# Substitutions in a minibinder against 40S ribosomal protein S7

A helical proline lay amid the binding site on eukaryotic 40S ribosomal protein S7, with small nonpolar side chains and basic residues around it. A 93-residue minibinder addressed this surface through its first two helices. Nothing was measured in the laboratory: all structures were computed, and each effect was judged from the modelled interface.

Target sequence: MSIATKILRTANAPTTSPDETETSVAQALLDLENNVPELKAELRPLQISAAREVDVRGGKKAIVVFVPVPQVKAYRKVQQRLTRELEKKFSDRHVVFVAQRRMLSRPTRNSRTKQKRPRSRTLTNVHEKILEDLVFPTDITGKRTRVATDGSKLLKVFLDPKDATSLEYKLDSFSSVYRRLTGKDVVFEFPTAQE

Starting binder: NKEEKKIVKYFIQRIKQIAANIKLFEEDDDDDFKEENILYAEERIKELEELLKELKKKSKKLDRKDFEKLLKKIKKLKKKLRKILKKLKKRRQ

Predicted structure:
């Protein structure tokens, strides 16, 4: 089987040939499918739409794996195991999965389109879905927006404290990926028991 | 023979991959991304058409029964996807 069978360009994905990062991720998926019998059936239908490296604070990098929207539920079934295996293969990198979603532009005063865009494709909704993808399997328990005195905004996202041990080491990667994908600043926190 | 068995195994694996992919697609009931679903189905049809071309190129290396069995499986999947695509486009209107 070729790595070409593991890459499916969906809308908004690059139309170019796979780059080095995308090739490496696709090859890792094939290797796991062929070499790990427990994953073979679950990985067989899975593909990526794209993959991108993102710089994280402290000189670390993260790999963002963009997955086709119809495959998201299937990825979630194996995502924890798959993340662990991929991070073994790509040492020094955190691996995150984000669905490749189409986003429709906000109509301008000069726009004459008569069809109302679905809420699922608004900028706000797509950005919210990215947050949910980043922190999976943890749920977001709350969000707060802080506005600094200079007008800049910081989104605080609160996560379930039960997952602190498993996610705490990735929070900087989540923030860096979110900023790269959306241009917005975010901080992830686990509420303390004293609250 | 050994070469023929490798060819049959390759096509069975490709058919299994695409069939499993279609099954996940059918189980996804999220209407919010209908246009993505249309594009997804179109890419799957294109993939099946390419697989048919590959199979026809290998026709002389395959037993007639194996060739016809694989051809029937691929055409059945393609027909299934065309029904799904037609249904998706109809709801779009």
């Amino acid at each position: 089987m070729s790595i070409a069978t593991k890459i499916l360009r969906t809308a908004n994905a690059p139309t170019t040939s796979p780059d080095e990062t995308e090739t490496s991720v696709a090859q890792a998926l094939l290797d796991l499918e062929n070499n790990v019998p427990e994953l073979k059936a679950e990985l067989r239908p899975l593909q990526i739409s794209a993959a991108r490296e993102v710089d994280v604070r402290g000189g670390k990098k993260a790999i963002v794996v963009f997955v086709p929207v119809p495959q998201v539920k299937a990825y979630r079934k194996v995502q924890q195991r798959l993340t662990r295996e991929l991070e073994k293969k790509f040492s020094d990198r955190h691996v995150v999965f984000v669905a490749q979603r189409r986003m429709l532009s906000r109509p301008t005063r000069n726009s004459r389109t008569k069809q109302k865009r679905p809420r699922s494709r608004t900028l706000t909704n797509v950005h919210e879905k990215i947050l949910e993808d980043l922190v999976f399997p943890t749920d977001i328990t709350g969000k707060r927006t802080r506005v600094a005195t200079d007008g800049s905004k910081l989104l605080k996202v609160f996560l379930d404290p039960k997952d602190a041990t498993s996610l705490e080491y990735k929070l900087d990667s989540f923030s860096s990926v979110y900023r790269r994908l959306t241009g917005k600043d975010v901080v992830f926190e686990f509420p303390t028991a004293q609250e | 023979n050994k070469e023929e068995k490798k060819i049959v195994k390759y096509f069975i694996q490709r058919i299994k991959q695409i069939a499993a992919n279609i099954k996940l697609f059918e189980e996804d009931d999220d209407d919010d991304f209908k246009e993505e679903n249309i594009l997804y189905a179109e890419e799957r049809i294109k993939e099946l058409e390419e697989l048919l071309k590959e199979l026809k190129k290998k026709s002389k290396k395959l037993d007639r029964k194996d060739f016809e069995k694989l051809l029937k499986k691929i055409k059945k999947l393609k027909k299934k996807l065309r029904k799904i695509l037609k249904k998706l486009k109809k709801r779009r209107q």

In the starting model, binder helix 1 lay along target Met1, Thr5, Arg44 and Pro45. Helix 2 covered target Leu8, Val69 and Pro70 and reached Arg102 and Arg121. Each design was made from, and compared with, the best one so far, called the parent.

## Ala20Gly/Glu35Asp

Ala20Gly/Glu35Asp on the binder left predicted binding about level with the parent. Removing the Ala20 methyl group gave up most of its contact with target Pro45. Glu35 had only grazed target Arg102 and Arg121, whereas Asp35 formed a salt bridge with Arg102. The loss and gain may have cancelled, and neither substitution was kept.

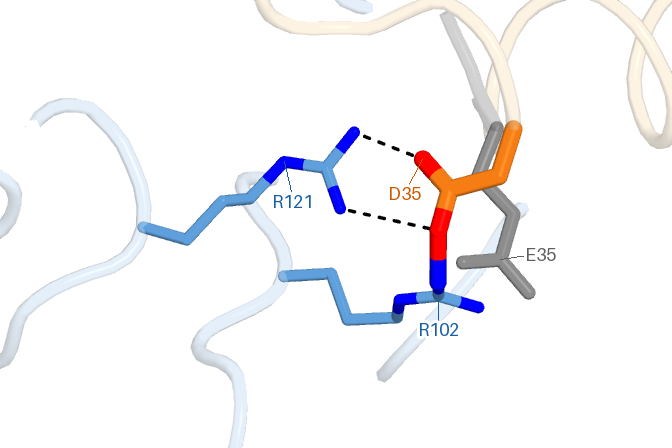
Glu35Asp beside target Arg102 and Arg121, with the old side chain gray, the new one orange and target residues blue. In every panel, a dashed line is a polar contact in that particular model; the text counts only contacts that most of the models share.

## Arg14Phe/Glu35Asp/Glu36Gln

When the binder underwent Arg14Phe/Glu35Asp/Glu36Gln, its complex was predicted to form less readily, and no reliable pose emerged. Arg14 had rested on target Met1 and Thr5, while Glu36 had hydrogen-bonded to the target Arg102 backbone and paired with Arg121. Since Glu35Asp had been tolerated before, the rigid ring at 14 or the lost charge at 36 was the likelier cause.

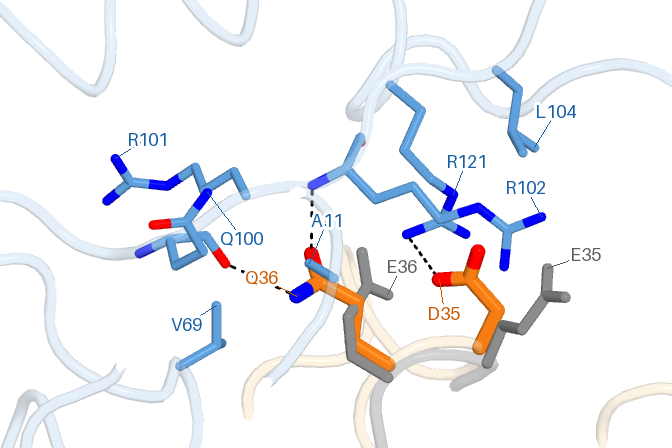
Glu36Gln and Glu35Asp near target Arg101, Arg102 and Arg121.

## Gln17Glu/Asp29Val/Asp32Asn/Glu35Gln

It seemed that Gln17Glu/Asp29Val/Asp32Asn/Glu35Gln left predicted affinity far lower, with the binder's placement uncertain. Gln17 had lain against target Met1 and Arg44 and hydrogen-bonded to the Thr5 backbone; glutamate lacks its amide donor. Asp32 had met target Ser120 and Arg121 through backbone hydrogen bonds, while Asp29 and Glu35 had made little or no contact. Neutralizing these acids may also have reduced attraction to the basic surface.

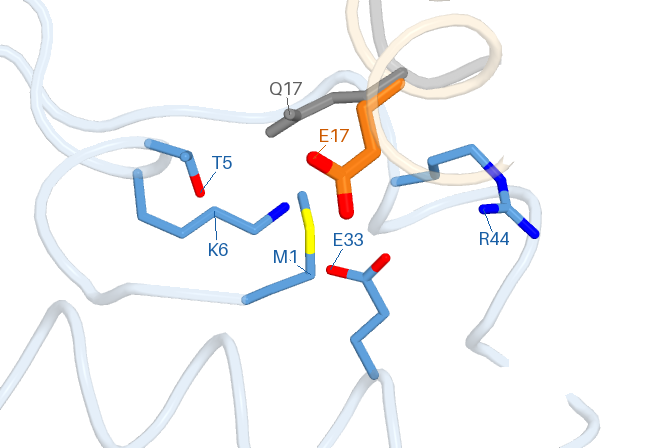
Gln17Glu, overlaid on the parent's pose, near target Met1, Thr5 and Arg44.

## Phe25Trp/Phe33Leu/Glu36Lys

For the Phe25Trp/Phe33Leu/Glu36Lys variant, predicted affinity declined sharply, and the complex could not be modelled with confidence. Phe25 had only brushed target Pro70, and Phe33 had covered target Val69. Lys36 replaced the acidic partner of target Arg121 with a like charge. Repulsion was plausible, but could not be separated from the aromatic substitutions.

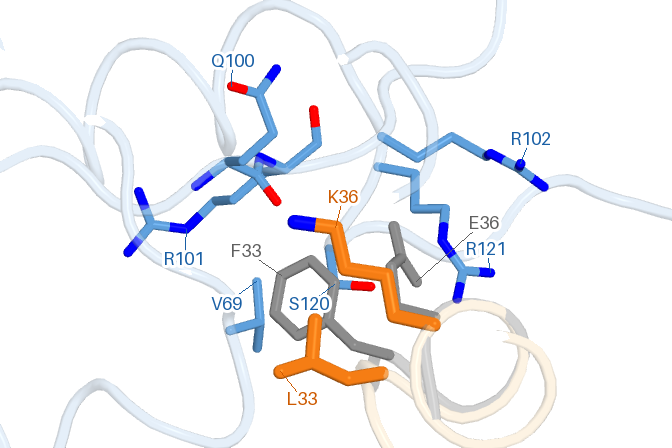
Glu36Lys and Phe33Leu, overlaid on the parent's pose, near target Val69, Arg102 and Arg121.

## Asn21Leu/Asp32Gln/Phe33Tyr

Asn21Leu/Asp32Gln/Phe33Tyr lowered predicted binding and gave no dependable pose. Asn21 had hydrogen-bonded to the target Pro45 backbone, which a leucine side chain cannot do. The design also removed an acid beside target Ser120 and Arg121 and added a hydroxyl to the ring on target Val69. Any of these could have contributed.

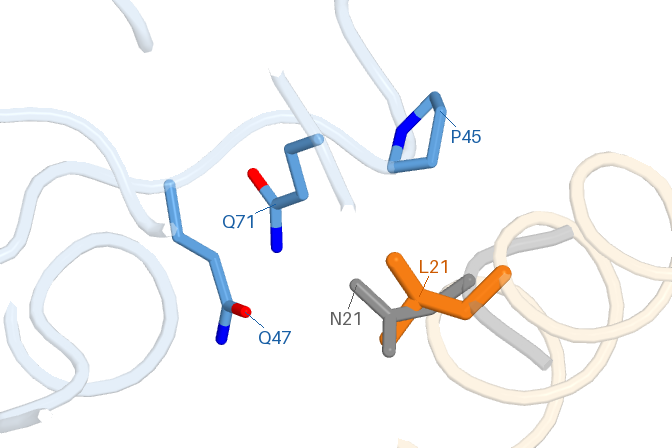
Asn21Leu near target Pro45, Gln47 and Gln71.

## Gln13Trp/Arg14Asn

With Gln13Trp/Arg14Asn, the complex was expected to form less readily, and its geometry was unresolved. Gln13 had only skimmed target Met1 and Arg44, so tryptophan added bulk at the rim. Asparagine may have been too short to reproduce the packing of Arg14 on target Met1 and Thr5.

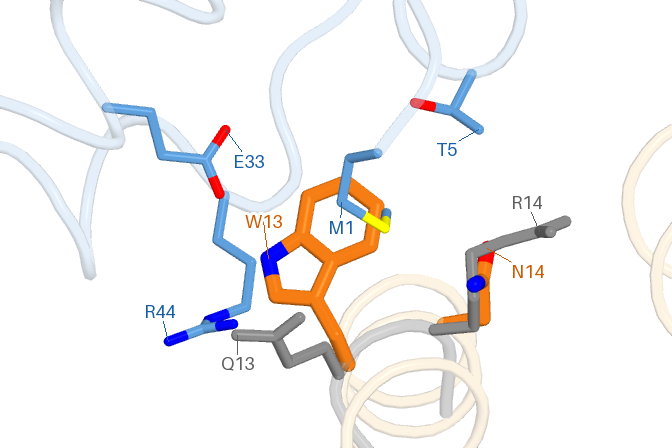
Gln13Trp and Arg14Asn, overlaid on the parent's pose, near target Met1, Thr5 and Arg44.

## Gln13Gly/Leu24Ile/Asp32Glu/Arg44Gln

Gln13Gly/Leu24Ile/Asp32Glu/Arg44Gln appeared to leave computed affinity lower, without a trustworthy pose. Leu24 had fitted against target Pro45 and Ala74, where isoleucine's earlier branch may have suited less well. Binder Arg44 had lain on target Leu8 and hydrogen-bonded to Gln47, and glutamine shortened its reach. The effects of deleting the peripheral Gln13 side chain and lengthening Asp32 were not separable.

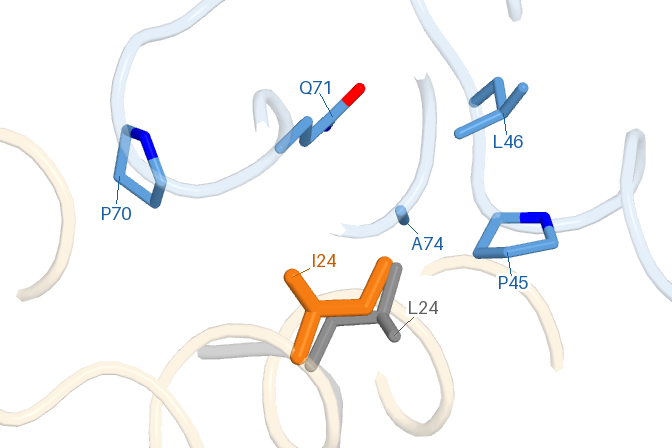
Leu24Ile among target Pro45, Pro70, Gln71 and Ala74.

## Lys9Asn/Asp32Glu/Glu36Tyr/Glu68Arg

For Lys9Asn/Asp32Glu/Glu36Tyr/Glu68Arg, predicted affinity improved. Tyr36 gave up the salt bridge to target Arg121 but kept a hydrogen bond to the Arg102 backbone and spread its ring over Val69, Pro70 and Arg101. Glu32 exchanged the contacts at target Ser120 and Arg121 for a salt bridge with Lys129. Positions 9 and 68 made no steady contact before or after.

Elsewhere, binder Asp30 and Phe33 engaged target Lys73 and Leu24 reached Gln71, while Arg14 left target Thr5 and Gln17 left target Arg44. Covering nonpolar surface while retaining a hydrogen bond was a plausible source of the gain, though no substitution was isolated. This design became the parent.

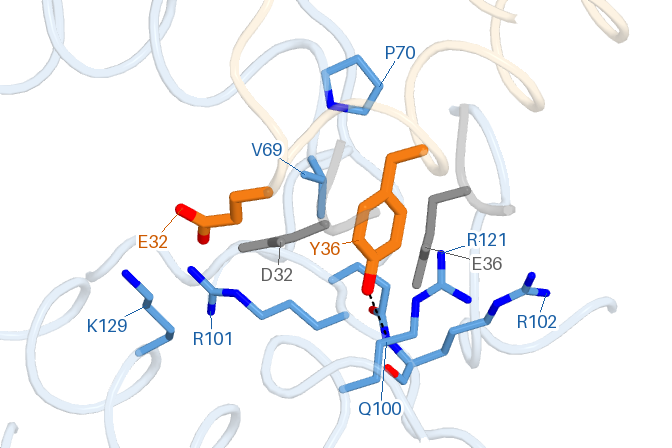
Glu36Tyr and Asp32Glu with target Val69, Pro70, Arg101, Arg102 and Lys129.

## Ala20Tyr/Glu35Leu/Asn37Gly/Tyr40Phe

Ala20Tyr/Glu35Leu/Asn37Gly/Tyr40Phe sent predicted binding far below the parent and left the pose in doubt. Ala20 had sat against target Arg44 and Pro45, perhaps with no room for a ring. Leu35 could not keep the salt bridge to target Arg121. Phe40 retained the ring that had covered target Leu8 and Pro70 but lacked the hydroxyl that had bonded to Gln71. Replacing Asn37, marginal to the interface, with glycine may have loosened helix 2.

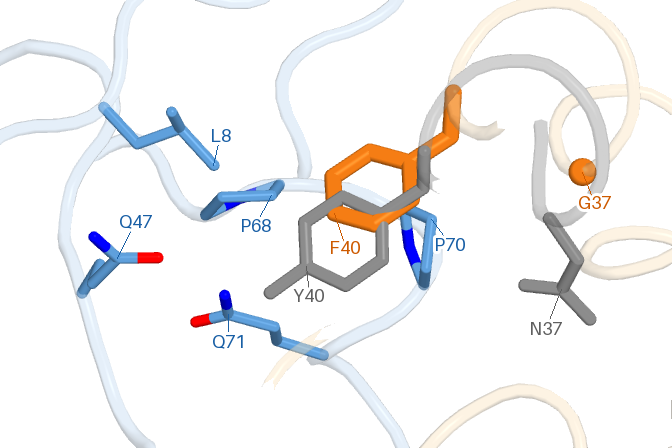
Tyr40Phe and Asn37Gly near target Leu8, Pro70 and Gln71.

## Leu24Phe/Arg44Glu

When the binder carried Leu24Phe/Arg44Glu, the complex was predicted to form much less readily, and no firm arrangement was found. Leu24 had nestled among target Pro45, Gln71 and Ala74, and binder Arg44 had lain on target Leu8. With the earlier isoleucine design, this suggested a shape-sensitive site at 24, although both designs also altered position 44.

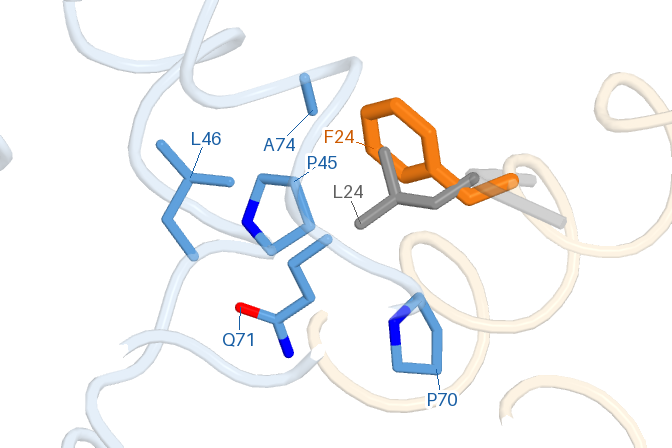
Leu24Phe, overlaid on the parent's pose, among target Pro45, Gln71 and Ala74.

## Gln13Gly/Ala20Gly/Glu50Arg

It seemed that Gln13Gly/Ala20Gly/Glu50Arg left predicted affinity higher. The glycines largely gave up the packing of Gln13 on target Met1 and of Ala20 on target Arg44 and Pro45, and position 50 stayed clear of the target. However, Arg14 now packed against target Met1 and Thr5, and Gln17 regained target Arg44. Smaller residues may have let helix 1 settle closer, though each glycine had appeared earlier in a design that did not improve. All three substitutions were carried forward.

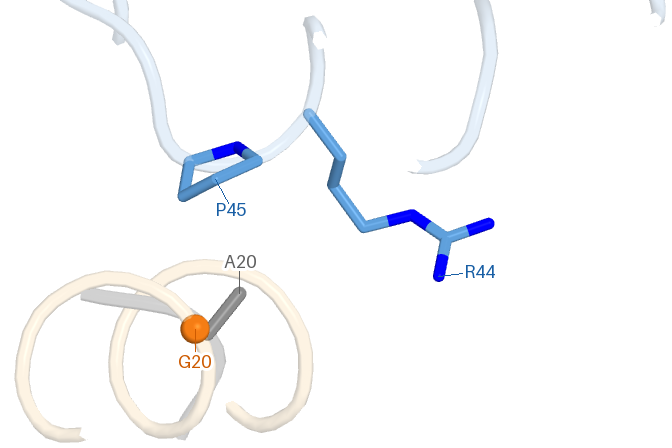
Ala20Gly opposite target Arg44 and Pro45.

## Gln17Met/Phe33Tyr/Glu43Asn

For the Gln17Met/Phe33Tyr/Glu43Asn variant, expected affinity fell steeply, and the model did not settle on a binding mode. Methionine resembled Gln17 in length but could not donate a hydrogen bond to the target Thr5 backbone. Tyr33 added polarity to a ring that had lain on target Val69 and Lys73, and Asn43 shortened a side chain that had touched target Leu8.

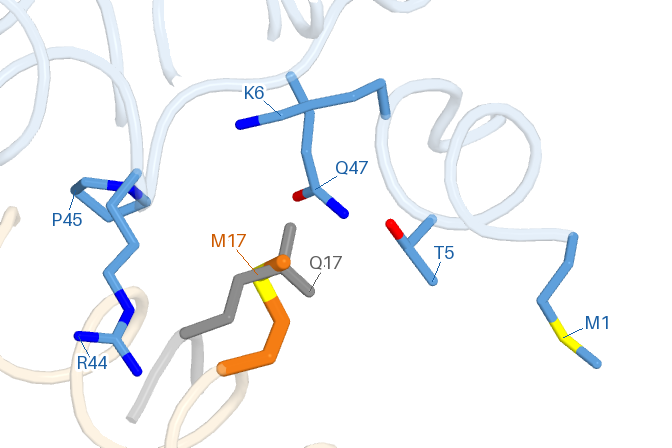
Gln17Met near target Met1, Thr5 and Arg44.

## Gln17Asp/Asp30Glu

Gln17Asp/Asp30Glu brought predicted binding down substantially, with no reliable pose. Asp17 lacked both the reach and the amide that Gln17 had used at target Met1, Thr5 and Arg44. Glu30 retained the charge that had paired with target Lys73, making position 17 the more probable cause.

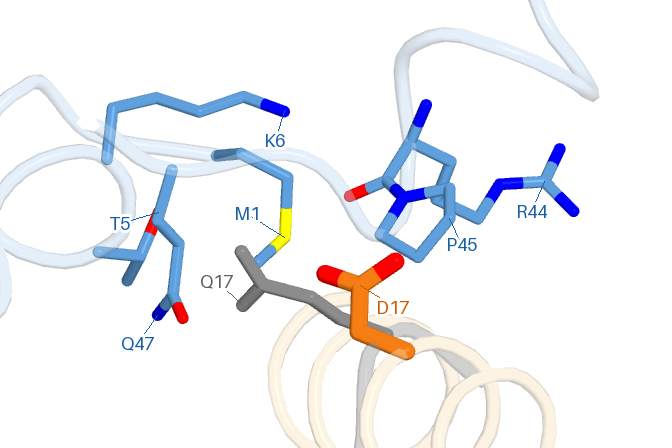
Gln17Asp, overlaid on the parent's pose, near target Met1, Thr5 and Arg44.

## Gln17Arg/Glu32Asp/Leu39Gln/Arg44Lys

With Gln17Arg/Glu32Asp/Leu39Gln/Arg44Lys, the complex was expected to form far less readily. Arg17 paired with target Glu33 and bonded to the target Arg44 backbone, but lost the Thr5 hydrogen bond and brought positive charge close to target Lys6 and Arg44. Asp32 no longer reached target Lys129, and Phe33 left target Lys73. Gln39 on target Ala11, Lys44 bonded to Gln47 and Tyr10 on Met1 were new contacts, but apparently did not offset the repulsion and losses.

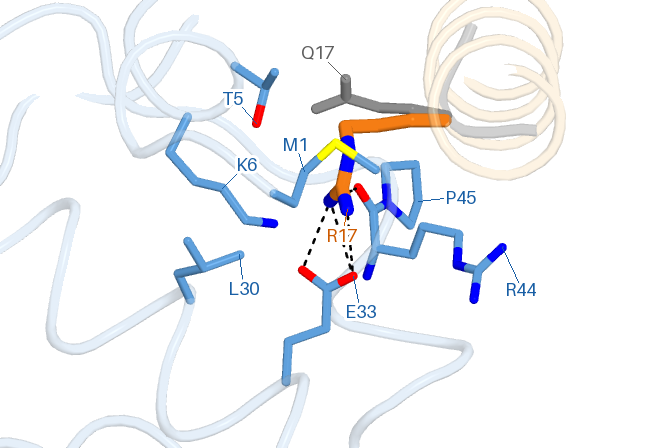
Gln17Arg among target Thr5, Lys6, Glu33 and Arg44.

## Arg14Glu/Asp31Glu/Phe33Tyr/Tyr36Glu

Arg14Glu/Asp31Glu/Phe33Tyr/Tyr36Glu appeared to leave computed affinity much lower, and the binder's position was undetermined. Restoring Glu36 removed the ring from target Val69, Pro70 and Arg101, probably a costly loss. The design also altered Arg14 on target Met1 and Thr5 and Phe33 on target Val69 and Lys73. Asp31 had made no steady contact.

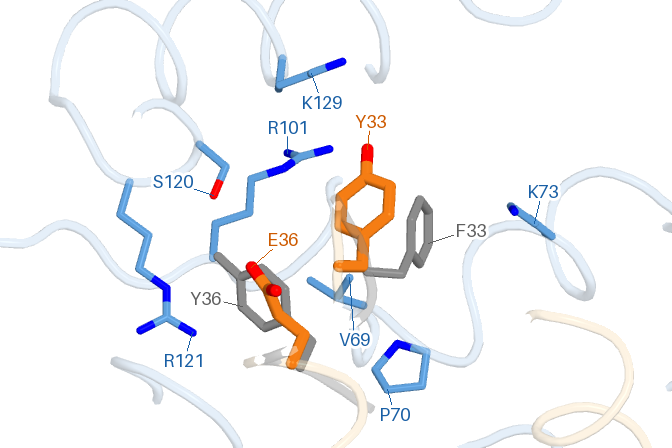
Tyr36Glu and Phe33Tyr, overlaid on the parent's pose, near target Val69, Pro70, Lys73 and Arg101.

## Asn21Gln/Glu35Asp

For Asn21Gln/Glu35Asp, predicted affinity rose. Gln21 kept the hydrogen bond to the target Pro45 backbone, and its extra methylene accompanied packing on that proline and a new hydrogen bond to Gln47. Asp35 retained the salt bridge to target Arg121 but not the packing. Gln17 gained a bond to the target Arg44 backbone, while Leu24 left target Pro45. The longer amide at 21 seemed the likelier contributor, and both substitutions entered the parent.

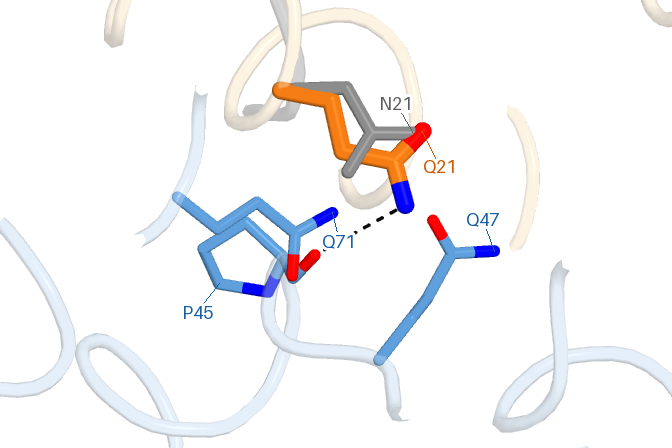
Asn21Gln with target Pro45, Gln47 and Gln71.

## Arg14Gln/Glu32Asp/Tyr36Val

Arg14Gln/Glu32Asp/Tyr36Val put predicted binding far below the parent. Val36 still touched target Val69 and Pro70 but lost Arg101, Arg121 and the Arg102 backbone hydrogen bond, suggesting that hydrophobicity alone was insufficient. Gln14 only grazed target Met1 and Thr5. Asp32 returned from target Lys129 to Ser120 and Arg121, and both Asp30 and Phe33 disengaged from target Lys73.

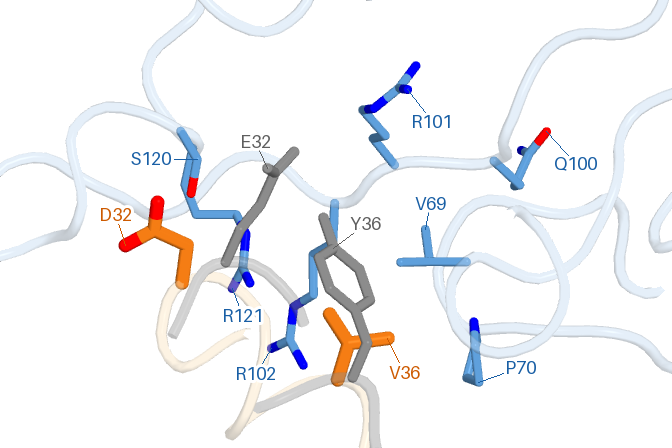
Tyr36Val and Glu32Asp near target Val69, Pro70, Arg102, Ser120 and Arg121.

## Asp30Glu/Lys69Arg

When the binder underwent Asp30Glu/Lys69Arg, the complex was predicted to form about as readily. Glu30 preserved the salt bridge to target Lys73, and binder position 69 remained off the interface. Gln17, Leu24 and Phe25 gained contacts with target Thr5, Pro45 and Pro70, respectively, without evident benefit. The parent was retained.

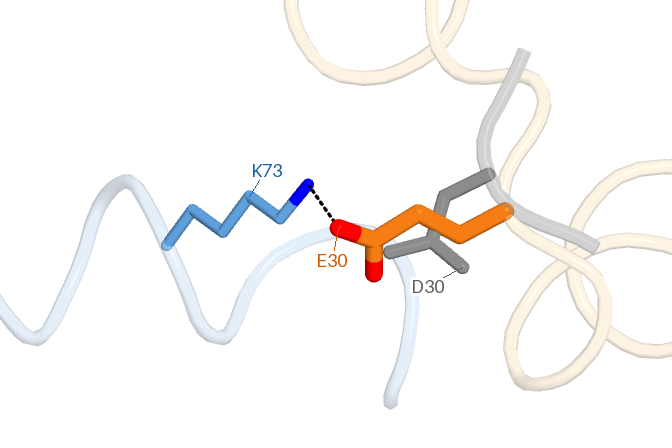
Asp30Glu beside target Lys73.

## Final design and the target's preferences

The best design was the Asn21Gln/Glu35Asp variant, which also carried Lys9Asn/Asp32Glu/Glu36Tyr/Glu68Arg and Gln13Gly/Ala20Gly/Glu50Arg. It was predicted to bind far better than the starting binder, and its interface was modelled with confidence.

Final binder: NKEEKKIVNYFIGRIKQIAGQIKLFEEDDDDEFKDYNILYAEERIKELERLLKELKKKSKKLDRKDFRKLLKKIKKLKKKLRKILKKLKKRRQ

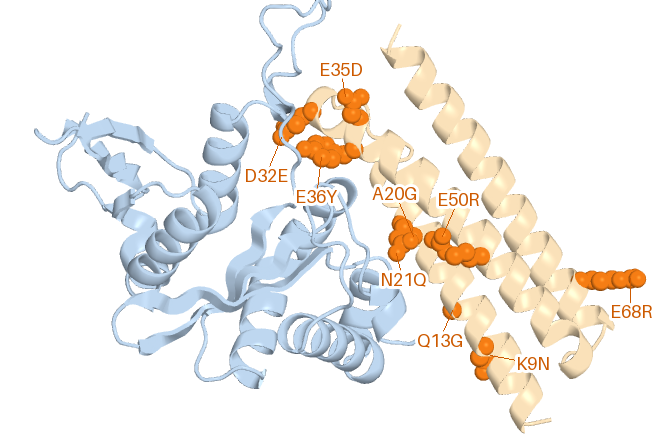
The final complex, with the target pale blue, the binder pale orange and side chains that differ from the start as orange spheres.

Because substitutions always came in groups, preferences at single positions remained inferences. On binder helix 2, the predictions favored an aromatic cluster of Phe33, Tyr36 and Tyr40 over target Leu8, Val69 and Pro70, with the tyrosines also supplying hydrogen bonds. They favored acids at binder positions 28 and 30 facing target Lys73, at 35 facing Arg121, and at 32, where glutamate could reach Lys129.

On helix 1, the predictions favored neutral glutamines at 17 and 21 to bond with the target backbone at Thr5, Arg44 and Pro45. Long Arg14 suited target Met1 and Thr5, Leu24 suited Gln71 and Ala74, and glycine was accommodated at 13 and 20.

The predictions disfavored designs with a charged or nonpolar residue at 17, large rings at 13, 20 or 24, or a replacement for binder Arg14, Phe33 or Arg44. They also argued against removing the acids at 32 and 35 or giving up the tyrosine at 36.